Nanobody substitutions against an OmpR/PhoB-type domain

The target was an OmpR/PhoB-type domain-containing protein from Alphaproteobacteria: MLQRTAFFLLGVLLERPTRVYSREQLLDRVWGHDSYVEERTVDVHIRRLRKELNGNDSQNLIRTVRGGGYSLDENT

The starting nanobody, numbered sequentially along its chain, was: QVQLQESGGGLVQAGGSLRLSCAVSGITSSIGNAYWYRQAPGKQRELVAIILSRGKTLYADSAKGRFTISRDNTKNTVYLQMDNLKPEDTAVYYCNARISGRNYWGQGTQVTVSS

Structure prediction before any mutation:
Amino acid sequence: MLQRTAFFLLGVLLERPTRVYSREQLLDRVWGHDSYVEERTVDVHIRRLRKELNGNDSQNLIRTVRGGGYSLDENT
Amino acid sequence: QVQLQESGGGLVQAGGSLRLSCAVSGITSSIGNAYWYRQAPGKQRELVAIILSRGKTLYADSAKGRFTISRDNTKNTVYLQMDNLKPEDTAVYYCNARISGRNYWGQGTQVTVSS
Repeated sequence: MLQRTAFFLLGVLLERPTRVYSREQLLDRVWGHDSYVEERTVDVHIRRLRKELNGNDSQNLIRTVRGGGYSLDENT
Repeated sequence: QVQLQESGGGLVQAGGSLRLSCAVSGITSSIGNAYWYRQAPGKQRELVAIILSRGKTLYADSAKGRFTISRDNTKNTVYLQMDNLKPEDTAVYYCNARISGRNYWGQGTQVTVSS
């Protein structure tokens, strides 16, 4: 379940790769606005995604953006 | 211009196999990360499988052990081998590929698994 949720989160980011998503936006998309889930749960799943993607280049796939949001990092 | 075209979908009985192809054309650089998504009627589109530019693969729990993403860089083609198909795998399957900093989508191919 936790890996499924993290995988779904990655899928949301991939829909608009250049877009910055706030924690609230990601929480709403992944868990729904009726959920009990705190915004910091998003950070836990981002950390898990980074770990699961394993390897030097995988740390560049997801950016933490100033202001506390997330986006895909572009690999030039 | 970059175009992605899926093929290989169709009607198959439960327990059967299909191989989807995503042919990429109009590129001057290599394909980066590639993805397979699916969308069943009335449901959100979901990520099924990832192949990173360096070759590492990742799968949704629903696909793990049954689906295999791969690519052939000489043909600029990404594949999804789907084995032991179940009725719940019925969906339109879309490929997505990251090329030169942009993601591109195909038009989708229908997979229907009958019980």

All structures and effects on binding were computed, not measured.

The first variant combined I50H and K56Y in CDR2 with R98N in CDR3. The starting design had no reliable placement on the target, so the old residues had no assignable contacts. The set was predicted to be deleterious, and its own uncertain placement offered no explanation. The start remained the working design, changing only if a variant improved on it.

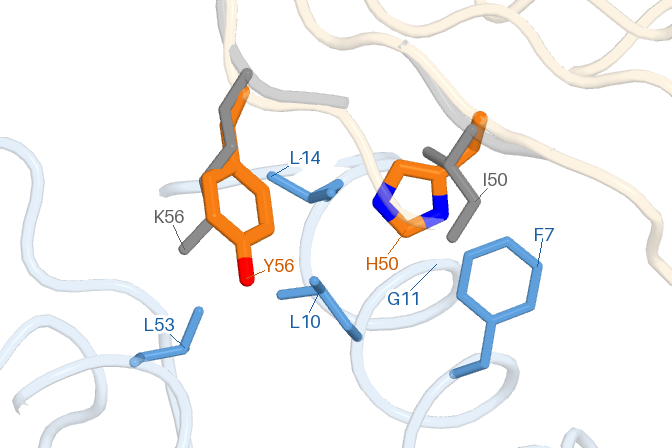
K56Y and I50H near target Phe7, Leu14 and Leu53, with the old binder overlaid on the new pose (old side chains gray, new orange, target blue). Here and below, any dashes link polar atoms that lie close in one sampled model; the discussion ignores those that don't recur across predictions.

L52E in CDR2 and N96L in CDR3 likewise replaced residues with no known partners. Their predicted effect was neutral. Placement stayed uncertain, and neither was kept.

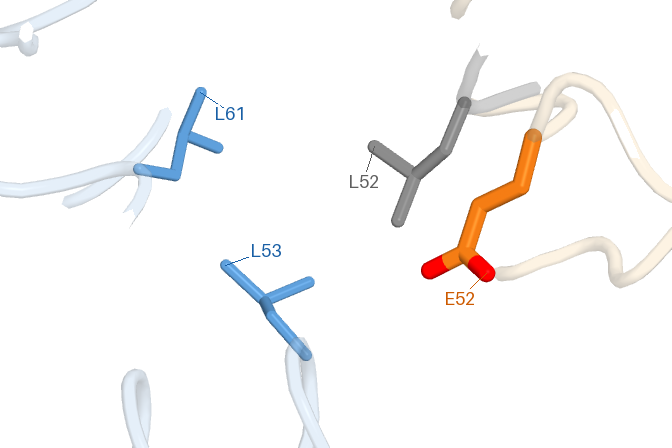
L52E near target Leu53 and Leu61.

S53I, K56R and R98G came next, again at positions without defined contacts. Together they were predicted to be deleterious, with no dependable structure to show why.

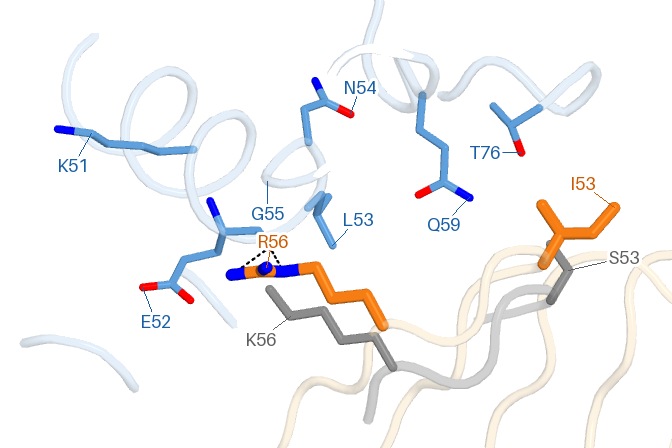
K56R and S53I near target Glu52, Leu53 and Gln59.

L52E was then paired with N103H in CDR3, neither old residue having an established contact. This was predicted to be strongly beneficial and became the working design. His103 lay against target Leu14, Pro17, Leu72 and Asp73, hydrogen bonding to Asp73 through both backbone and side chain. Binder Glu52 hydrogen bonded to target Ser58, despite the like charge of nearby Asp57. Since L52E had not helped alongside N96L, the histidine, a ring that can also make polar bonds, was the likelier contributor, though it was never tested alone.

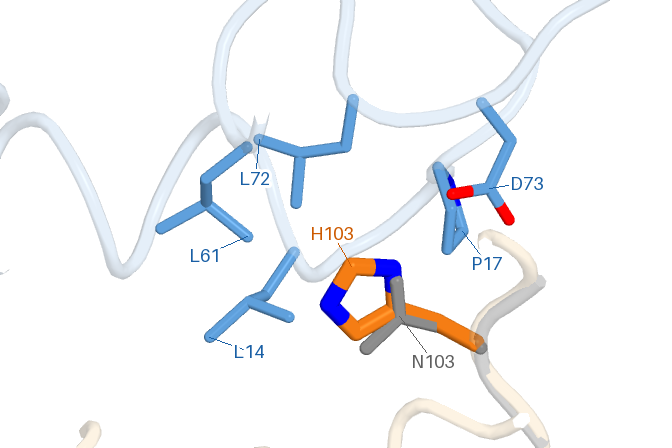
N103H among target Leu14, Pro17, Leu72 and Asp73, with the old binder overlaid on the new pose.

G32H in CDR1 was tried with K56R and R102Y. Gly32 had grazed target Asp57, Lys56 had hydrogen bonded to the target Glu52 backbone, and Arg102 to target Thr76. The prediction was strongly deleterious. His32 reached target Gln59 and Arg56 added a salt bridge to target Glu52, but Tyr102 only brushed Glu74. Losing the Thr76 bond and three others to target Asp57 and Ser58 probably outweighed the gains.

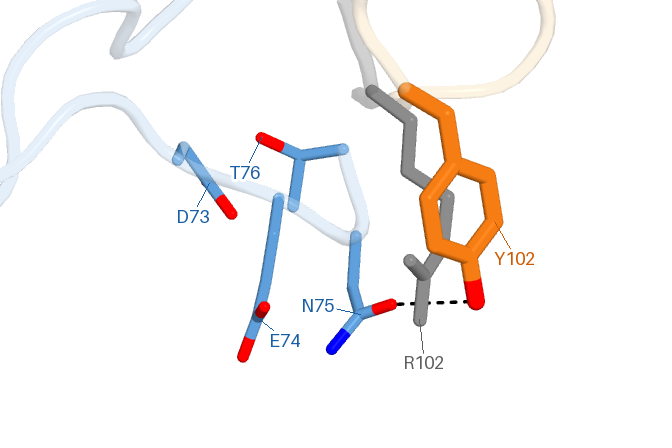
R102Y near target Asp73, Glu74 and Thr76.

G32I and I50K replaced the glycine beside target Asp57 and an isoleucine resting on target Phe7 and Leu53. The pair was predicted to be strongly deleterious. No reliable placement remained, plausibly because lysine brought a charge into a hydrophobic contact.

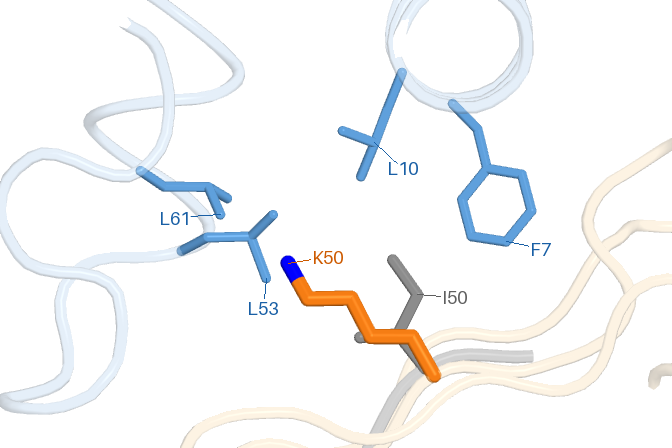
I50K near target Phe7 and Leu53, with the variant overlaid on the earlier pose.

Another variant carried N33H, K56R and R98Y. Asn33 had hydrogen bonded to target Asp57 and Ser58, Lys56 to the target Glu52 backbone, and Arg98 to the backbone of target Asp57, Gln59 and Asn60. A strongly deleterious effect was predicted. Arg56 again formed its salt bridge, but His33 and Tyr98 made none of their predecessors' hydrogen bonds. Tyr98 retained contact with target Leu61, suggesting that packing could not replace the polar grip on this loop.

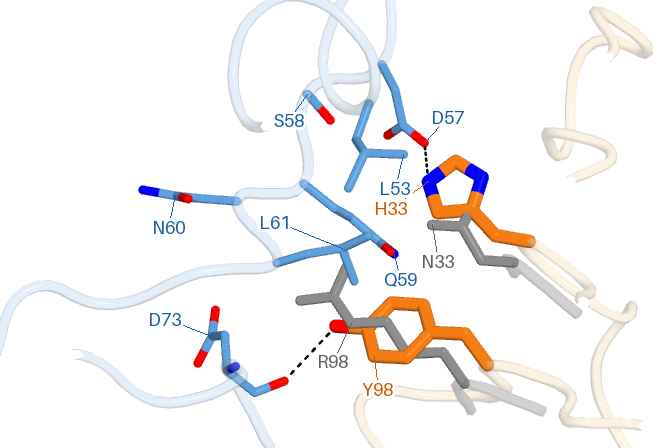
R98Y and N33H along the target loop from Asp57 to Leu61.

E52Q and N96M altered the glutamate bonded to target Ser58 and an asparagine just touching target Leu14. They were predicted to be strongly deleterious. Met96 packed against Leu14, but Gln52 merely skimmed target Leu53, and binder Ser53 lost its bonds to Asp57. Any relief of charge repulsion apparently failed to offset a looser CDR2.

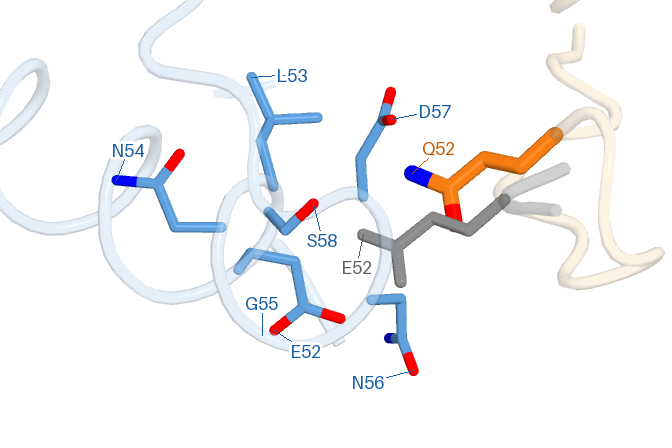
E52Q near target Leu53, Asp57 and Ser58.

G32N, L58Q and N96L were introduced together. Gly32 and Asn96 had lightly touched target Asp57 and Leu14, respectively, while Leu58 in CDR2 had leaned on target Glu52 and Leu53. Predicted to be beneficial, this variant became the working design. Asn32 remained peripheral, Leu96 packed against Leu14, and Gln58 reached target Met1 and Leu2, hydrogen bonding to the Leu2 backbone. These gains may have compensated for lost bonds to target Ser58 and Asp57, though no substitution was isolated.

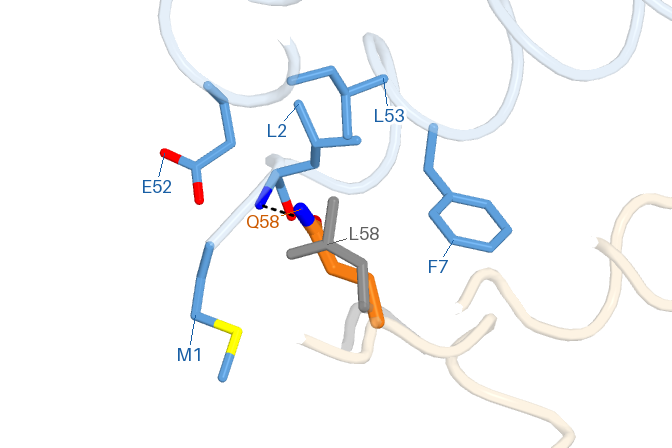
L58Q near target Met1, Leu2, Phe7, Glu52 and Leu53.

R54L, G101L and H103G changed two residues with faint contacts, to target Asn56 and Asp73, and the histidine set among target Leu14, Pro17, Leu72 and Asp73. The outcome was predicted to be strongly deleterious. The nanobody lost its defined placement, most plausibly because glycine supplied neither the ring's packing nor its side-chain hydrogen bond.

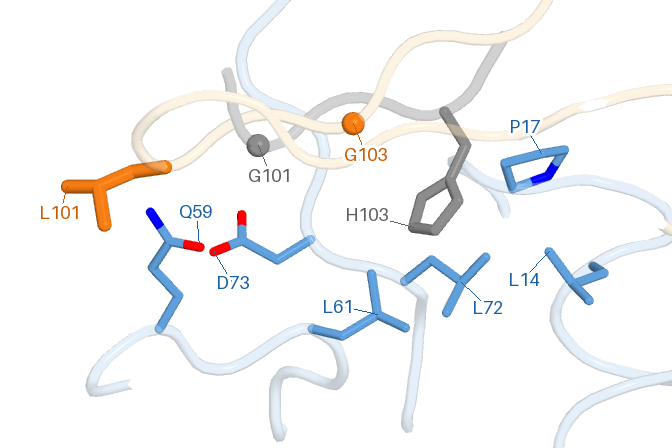
H103G and G101L near target Leu14, Pro17, Leu72 and Asp73.

Y35F in CDR1 accompanied G101F. Tyr35 had rested on target Leu14, and Gly101 had grazed target Asp73. This pair, too, was predicted to be strongly deleterious. Both contacts persisted, and binder Lys56 lost a backbone hydrogen bond to target Glu52, but so small a change did not explain the size of the effect.

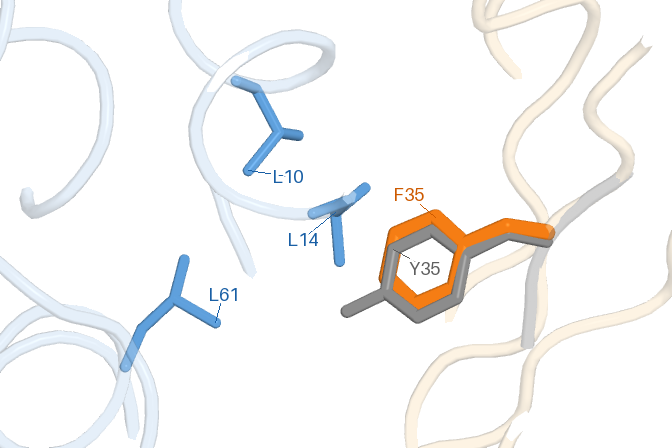
Y35F near target Leu10, Leu14 and Leu61.

K56P, L96F and R98Q replaced the lysine bridged to target Glu52, the leucine on target Leu14, and the arginine holding target Asn60 and Leu61. The predicted effect was strongly deleterious. Pro56 had no stable partner, and Gln98 hardly reached its former ones. Phe96 still met Leu14, but binder Tyr37 and Trp105 lost their contacts with it, perhaps crowded out by the larger ring.

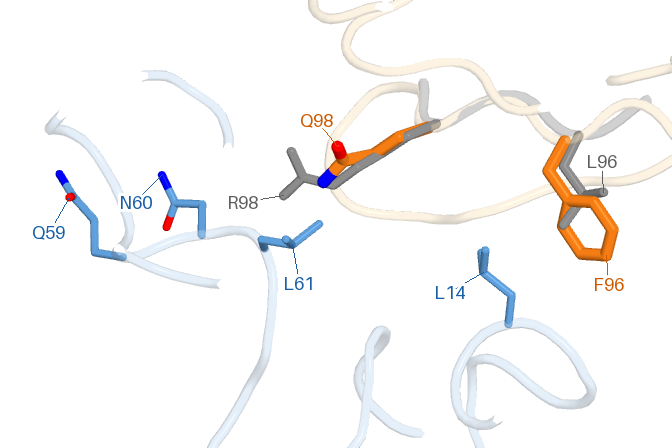
R98Q and L96F near target Leu14, Asn60 and Leu61.

N32Q, I50L and L96N affected a light contact with target Asp57 and hydrophobic contacts with target Phe7 and Leu14, respectively. The combination was predicted to be deleterious. Gln32 found no lasting partner, Leu50 shifted to target Leu53, and Asn96 only brushed Leu14, whose backbone bond to binder Trp105 disappeared. Thinner coverage of Leu14 was one likely cost.

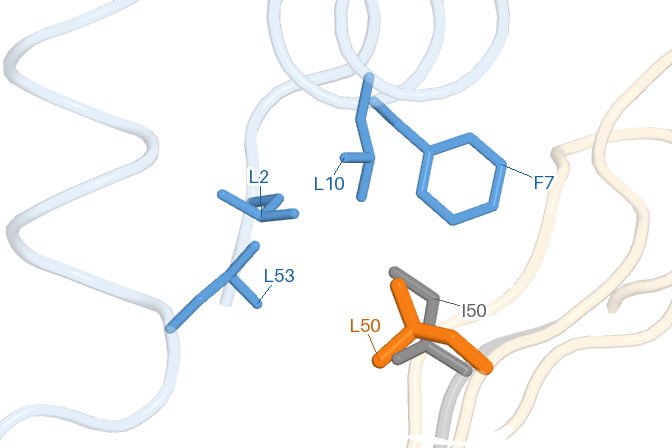
I50L near target Phe7, Leu10 and Leu53.

Y35R and R54E exchanged the tyrosine on target Leu14 and an arginine at the edge of target Asn56. Predictions marked them as strongly deleterious. Placement became unreliable, possibly because Arg35 put a charge on a hydrophobic surface and Glu54 added an acid near target Asp57.

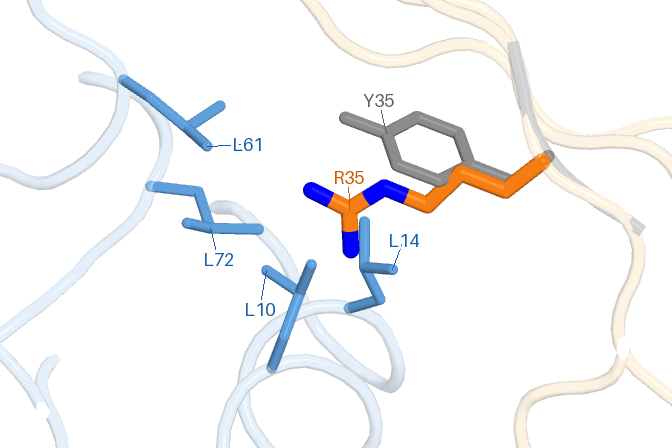
Y35R near target Leu10, Leu14 and Leu61, with the variant overlaid on the earlier pose.

Q58L and H103F replaced the residues hydrogen bonded to target Leu2 and Asp73. This was predicted to be strongly deleterious. Leu58 made only glancing contact with target Leu2 and Phe7. Phe103 packed broadly, including against target Leu14, Pro17 and Leu72, but made no bond to Asp73. Binder Arg98 and Trp105 also lost hydrogen bonds, suggesting that hydrophobic contact alone was insufficient.

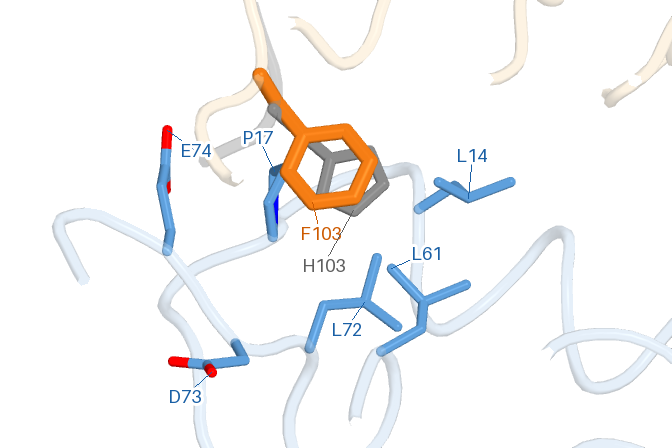
H103F among target Leu14, Pro17, Leu72 and Asp73.

E52Y and S53A changed the glutamate lying against target Leu53 and the serine hydrogen bonded to target Asp57. A deleterious effect was predicted. Tyr52 covered target Leu53 and Asn56, and binder Asn33 regained its bond to Ser58. However, Ala53 had no stable contact, and binder Lys56 and Arg98 lost their bonds to the target backbone, which probably mattered more.

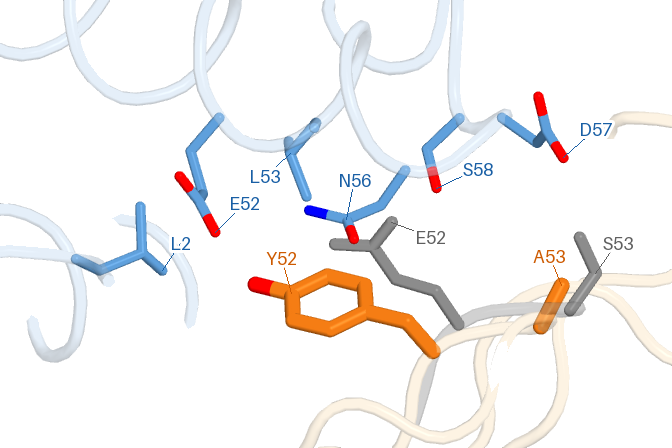
E52Y and S53A near target Leu53, Asn56 and Asp57.

Q58G and Y59N removed the glutamine engaging target Met1 and Leu2 and a tyrosine grazing target Phe7. The variant was predicted to be strongly deleterious. Gly58 and Asn59 made only slight contacts, the Leu2 bond vanished, and binder Ile50 left Phe7. This edge of the interface probably lost its support.

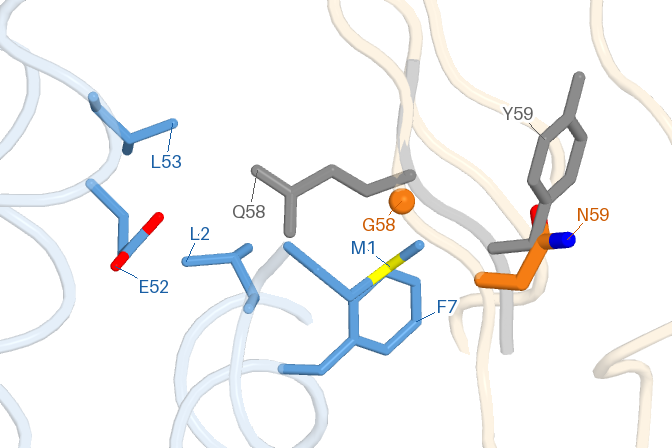
Q58G and Y59N near target Met1, Leu2 and Phe7.

The best design therefore carried G32N, L52E, L58Q, N96L and N103H. It had a confidently modelled interface and was predicted to be far better than the start: QVQLQESGGGLVQAGGSLRLSCAVSGITSSINNAYWYRQAPGKQRELVAIIESRGKTQYADSAKGRFTISRDNTKNTVYLQMDNLKPEDTAVYYCLARISGRHYWGQGTQVTVSS

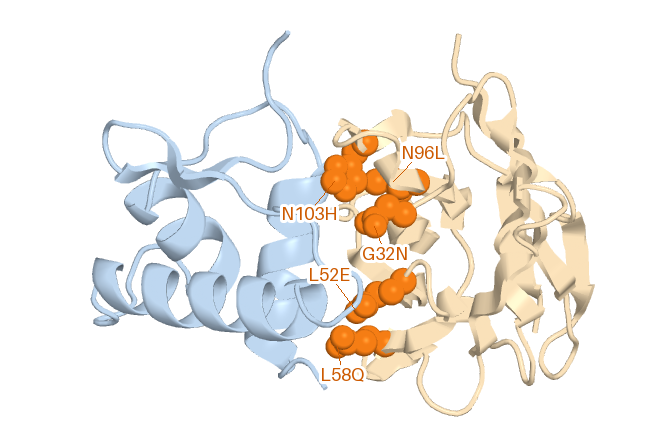
The final complex, with the target pale blue, the binder pale orange and substituted side chains as orange spheres.

The predictions favored hydrophobic coverage of the target helix bearing Phe7, Leu10, Gly11 and Leu14. Binder Tyr35, Tyr37, Leu47 and Leu96 covered Leu14, while Leu47, Ile50 and Ala60 covered Phe7. Framework residues added polar contacts, though they were never varied: Tyr37 and Trp105 bonded to the helix backbone, and Asp61 formed a salt bridge with target Arg4.

Around that core, the predictions favored side chains able to hydrogen bond: binder His103 for target Asp73 and its hydrophobic neighbors, Gln58 for the Leu2 backbone, Arg98 for the Asn60 backbone, Ser53 for Asp57 and Lys56 for target Glu52. They also favored keeping binder Glu52 despite the nearby like charge. They disfavored variants with positive charge at binder positions 35 or 50, added bulk at 101, or nonpolar replacements for those bonding residues. Because every variant combined substitutions, these preferences remained inferences for any single position.